The target was a DNA-packaging protein: MLDSIKAYLRIDGDQDDGLLSLLIESAKAYLRNAGVDESEKHLYKLAVIMIVTHWYENREQVTGSTPRNLPLGIKSIILQMGLGE

The starting binder was an antibody Fv: VH: QVQLVQSGAEVKKPGASVKVSCKAFGYTFTSGYAHWVRQAPGQGLEWVGWIKLYDGKTKYAQKFQGRVTMTRDTSISTAYMELSRLRSDDTAVYYCARGPTDDSDYYFAVWGQGTMVTVSS VL: DIQMTQSPSSVSASVGDRVTIACRASQDIYKALNWYQQRPGKAPQLLIYANNLLQSGVPSRFSGSGSGTDFTLTINSLQPEDFATYYCQQFLKTPYTFGGGTKLEIK

The predicted pose of the binder on its target:
């Protein structure tokens, strides 16, 4: 997960690994609170990557909390997983 | 089920080196990070560094840079920390630790039992 | 390096009390903070990760709060097994520094 996100964001090095790890866990918690449990499914992994990427690119807005509006594309994916069979 | 088992206690003289091992059981060793943390008697916890288990890349706290070497042997699921040019203030319990998953390796959910290293003349 | 300051250094409390332990970071660490419990003679154990996420198997009487630079561990309804030393740790930037610890004594 961490390496995939770093590749997507074109991050070279490890100086943001702590922040990215925090964002990964925050994204998993966000999904869990939205009724989506952790899985190996491609859609779950994509949702985590998209949430982390959004928060990372807007990281000054992540100060001390996770209450950010997510882009509609991310919210749609979360709904699909919450409704999905 | 998930376990880290460390090598036994060591007594060393100043100027010597010590190599502590940390063997993993019950999970995949080839991804994530192994961290090393030490604790001097009666004192707090101090992060020494990490090794990335897949490729062996390391990061050390500046205090230990030049004296610590972390390695791993993926064939036996074992991480190592070697500390050289020992001095009396290196006397501590040395712990290995890692996260619950590859994605969470900065939350030390699994700890070895610790290895006491005593440096005395 | 990011310095982590814990207060108080020790606290005495009775079973059933509510205890709070403070941790302050020298710079903004968002929610990149863990809490550990260490019983005498034992390895540390993770209680809370990423500020407020409870590790599996940790009783719900433990909670974490805060963000940025100021963080609190709260133990509601203190139990005898909670006699230990508690450490905060930041994981935003290496070195992943710990606070100095808070020794909780049951009285």

The site was a largely helical surface, with an acidic patch formed by target Asp3, Asp14 and Asp17, a hydrophobic stretch at Gly18, Leu19 and Leu22, and Glu25 further along. VH faced the acids and VL covered the leucines. Binder residues are labelled VH or VL and numbered sequentially along each chain. All structures and binding effects here were computed, not measured.

The first variant, VL K31R, changed a CDR-L1 lysine that rested against target Leu22. After this change, the binder was predicted to hold the target about as tightly as the starting design did. The arginine only grazed target Leu22 and Ser26, but it preserved a long, positive side chain, which may have sufficed. The starting sequence remained the working design.

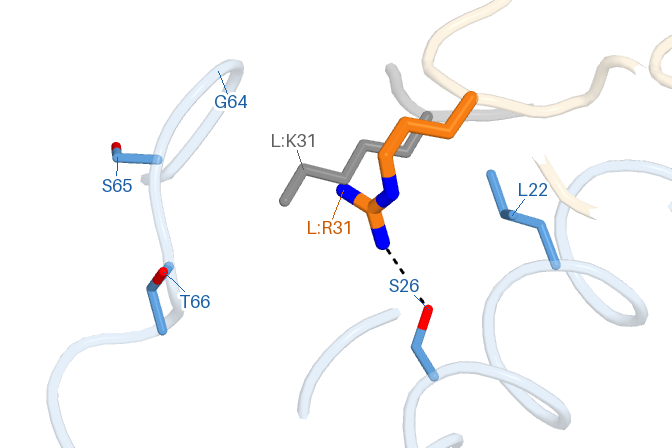
VL K31R near target Leu22 and Ser26, with the old side chain gray, the new one orange and target residues blue. These views use one predicted model apiece and draw its polar contacts as dashes; the text counts only contacts that most of the models share.

VH K57Y replaced a CDR-H2 lysine that formed a salt bridge with target Asp14. Predicted affinity held steady, and the change was set aside. The tyrosine scarcely reached Asp14, suggesting the bridge was dispensable, perhaps because VH Lys59 paired with the same acid.

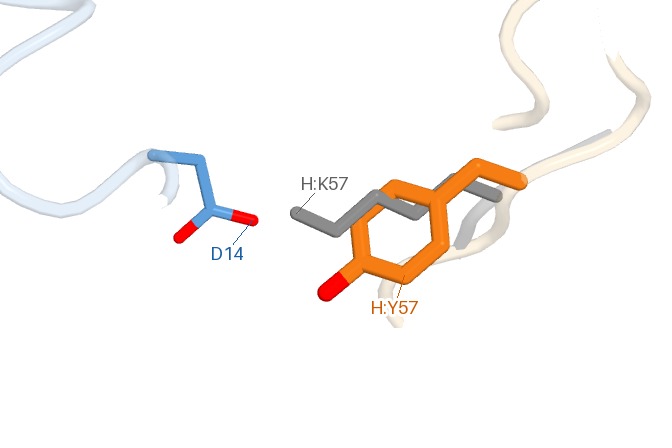
VH K57Y beside target Asp14.

In CDR-H3, VH Y107T removed a ring that lay against target Glu25. With threonine in place, the modelled binder bound as before, so tyrosine stayed. The shorter side chain made no lasting target contact, implying that the ring's packing had added little.

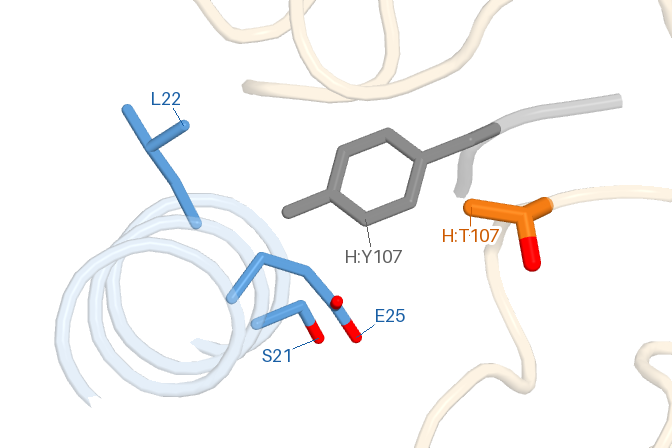
VH Y107T with target Ser21, Leu22 and Glu25.

VH S104Y enlarged a CDR-H3 serine that hydrogen-bonded to target Glu25. Computed affinity stayed level with the working design, which was left alone. The tyrosine leaned on target Ile24, possibly making up for the lost hydrogen bond, and the bridge from VH Lys57 to target Asp14 disappeared.

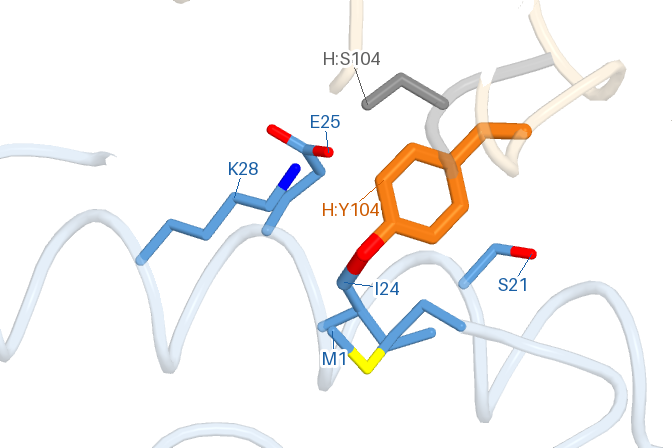
VH S104Y with target Ser21, Ile24, Glu25 and Lys28.

VH S104N gave that same partner of target Glu25 an amide instead. Afterward, the expected affinity was about the same, and serine was retained. Asparagine kept the hydrogen bond, apparently an even trade of polar groups, though the VH Lys57 bridge again dropped out.

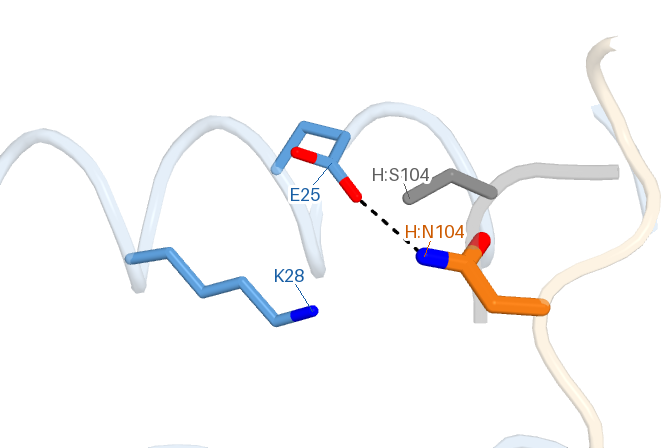
VH S104N beside target Glu25 and Lys28.

VL A32Q lengthened a CDR-L1 alanine that just brushed target Leu22. The binder was predicted to hold on far more loosely than the working design, and the variant was dropped. It could not be placed reliably on the target, so its contacts were unknown. Glutamine may have been too large or too polar to sit beside the leucine.

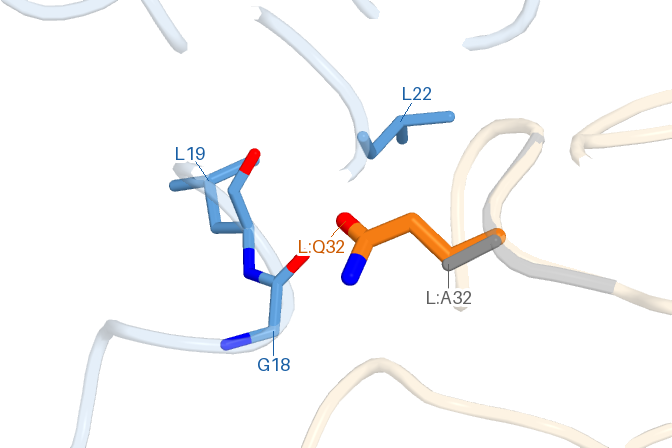
VL A32Q laid onto the earlier design's pose, with target Gly18, Leu19 and Leu22.

Next door, VL K31I put a branched hydrocarbon in place of the lysine lying on target Leu22. Predicted affinity fell sharply, so lysine stayed. No dependable bound arrangement emerged. Since arginine had been tolerated, this position may need a positive charge, or at least a flexible side chain with a polar tip.

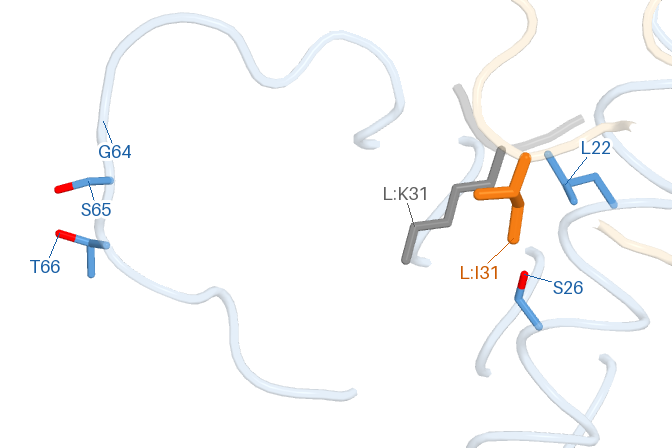
VL K31I near target Leu22 and Ser26.

VL A50L added bulk to a CDR-L2 alanine at the edge of target Leu22. Once leucine was in, the modelled binder bound much more loosely, and the change was discarded. The complex was too uncertain to show why. Crowding is plausible, since even a hydrophobic side chain needs room beside a hydrophobic partner.

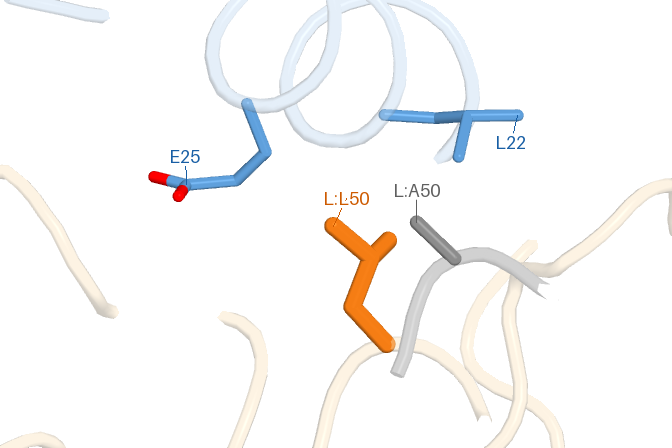
VL A50L with target Leu22 and Glu25.

VH W50R exchanged a CDR-H2 tryptophan that pressed against target Asp14. Computed affinity was essentially unchanged, and tryptophan stayed. The arginine formed salt bridges with target Asp14 and Asp17, while VH Lys57 lost its own. The new charge pairs may only have repaid that loss and the missing ring.

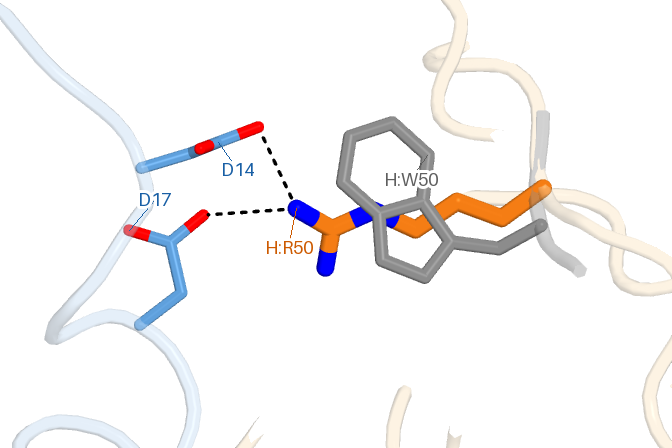
VH W50R with target Asp14 and Asp17.

In CDR-H1, VH Y33R replaced a tyrosine that hydrogen-bonded to target Asp17. After the change, predicted affinity was higher, and this became the working design. Arginine made a salt bridge with Asp17. That pairing probably outweighed its closeness to the positive target Lys6, along with the loss of the VH Lys57 bridge and of VH Tyr106's contact with target Ser21.

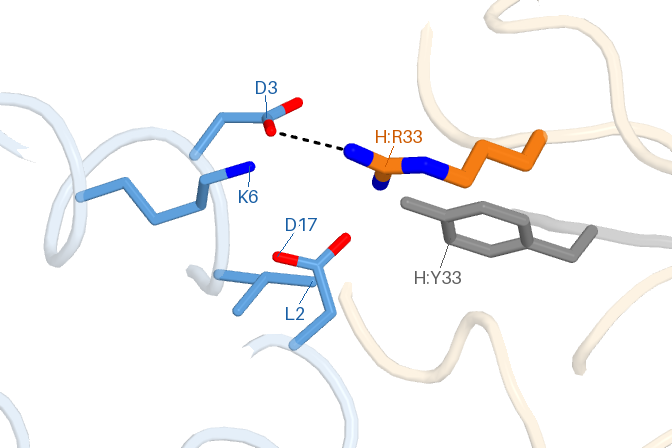
VH Y33R among target Leu2, Asp3, Lys6 and Asp17.

VH P100Y altered a CDR-H3 proline that had no regular contact with the target. The binder was predicted to grip more tightly than the working design, and the change was carried forward. Tyrosine made no consistent contact either, but its surroundings shifted. VH Ser104 gained a hydrogen bond to target Ser21, while some packing was lost and VH Asp103 and Asp105 approached target acids. Removing proline may have reshaped the loop, though these mixed contacts did not clearly explain the gain.

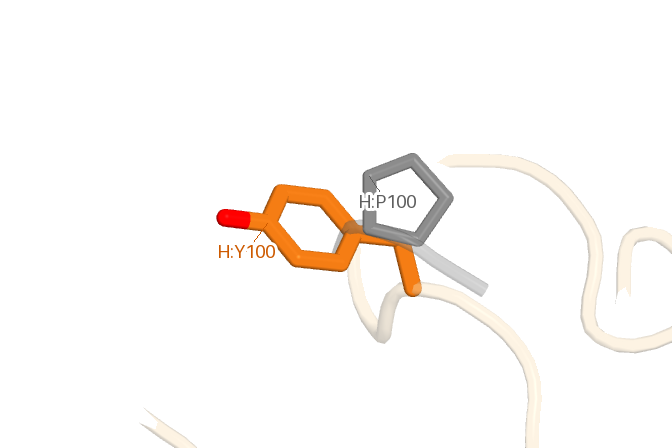
VH P100Y, with no target residue close enough to draw.

VL T94S trimmed a methyl group from a CDR-L3 threonine that did not steadily engage the target. Modelled affinity rose, and serine joined the working design. It also stayed off the target, while VH Lys59 gained packing against target Asp14. The benefit was presumably indirect.

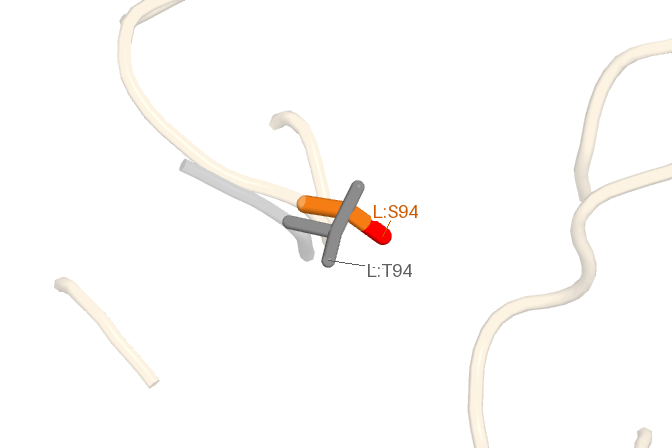
VL T94S, with no target residue within drawing range.

VL Y30H swapped a CDR-L1 tyrosine that by now only skimmed target Leu22. With histidine, the binder was expected to bind as before, and the change was not kept. The new ring touched Leu22 just as lightly, so probably neither contributed much.

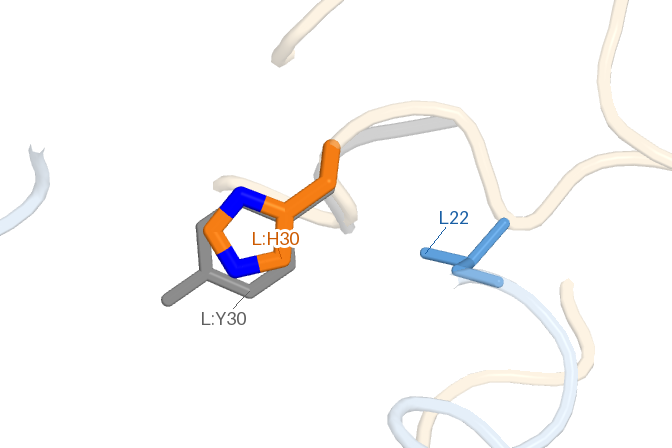
VL Y30H beside target Leu22.

VH Y106H changed a CDR-H3 tyrosine that nestled against target Leu2 and Asp17 and hydrogen-bonded to the latter. Predicted affinity diminished relative to the working design, so tyrosine stayed. Histidine still touched Asp17, but lost Leu2 and moved its hydrogen bond to target Ser21, which VH Ser104 released. Despite added packing and fewer like-charge encounters elsewhere, tyrosine's longer reach seemed to matter more.

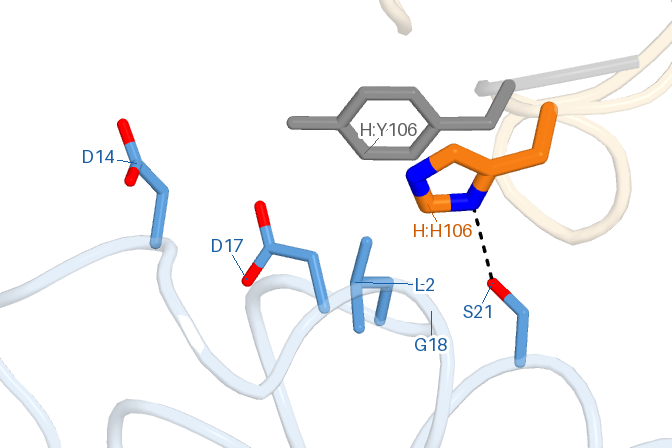
VH Y106H with target Leu2, Asp17 and Ser21.

VH K57T shortened a lysine that now hydrogen-bonded to the backbone of target Asp12. Afterward, computed affinity was about the same, and the working design stood. Threonine found no stable partner, while VH Asp102 gained a backbone hydrogen bond with target Met1. As with tyrosine earlier, the position looked forgiving.

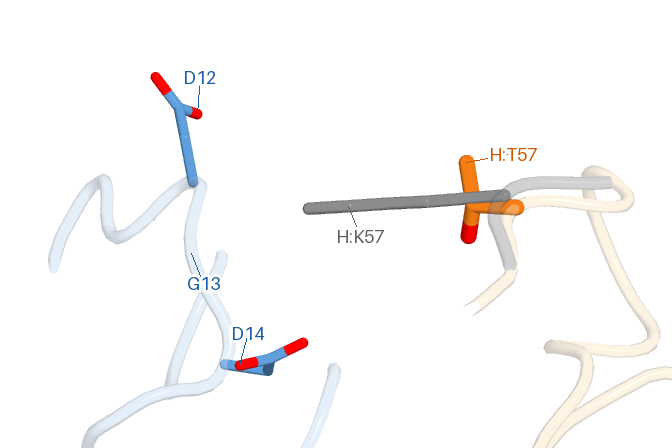
VH K57T near target Asp12, Gly13 and Asp14.

VH G32Y put a ring on a CDR-H1 glycine that lightly touched target Asp3. The binder was predicted to hold the target more loosely than the working design, and glycine was retained. Tyrosine made no persistent contact, and among other shifts VH Ser104 lost its packing on target Ser21. The added bulk may have disturbed CDR-H3.

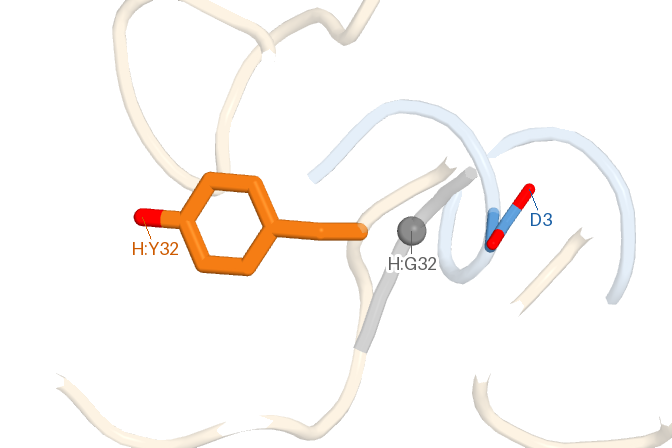
VH G32Y beside target Asp3.

The best design combined VH Y33R + VH P100Y + VL T94S and was predicted to bind far better than the start, with moderate confidence in its modelled interface. Its sequence was: VH: QVQLVQSGAEVKKPGASVKVSCKAFGYTFTSGRAHWVRQAPGQGLEWVGWIKLYDGKTKYAQKFQGRVTMTRDTSISTAYMELSRLRSDDTAVYYCARGYTDDSDYYFAVWGQGTMVTVSS VL: DIQMTQSPSSVSASVGDRVTIACRASQDIYKALNWYQQRPGKAPQLLIYANNLLQSGVPSRFSGSGSGTDFTLTINSLQPEDFATYYCQQFLKSPYTFGGGTKLEIK

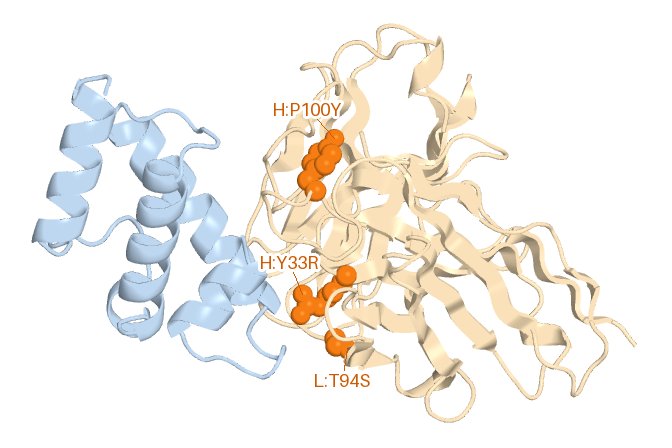
The final complex, with the target pale blue, the binder pale orange and side chains that differ from the start as orange spheres.

For this target, the predictions favored positive side chains placed carefully across the acidic patch. In the final model, VH Arg33 paired with target Asp3 and Asp17, VH Lys52 with Asp3, and VH Lys59 with Asp14. Charge did not pay everywhere, since arginine at VH 50 brought no gain and lysine at VH 57 was replaceable. Tyrosine was preferred to histidine at VH 106, where it spanned target Leu2 and Asp17. Away from direct contact, VH Tyr100 and VL Ser94 were favored.

Around target Leu22, the favored arrangement kept the aromatic packing of VL Phe91, which was never varied, with small residues at VL 32 and 50 and lysine or arginine at VL 31. The predictions argued against a bulky ring at VH 32, and most strongly against enlarging those VL alanines or putting a branched hydrophobic residue at VL 31.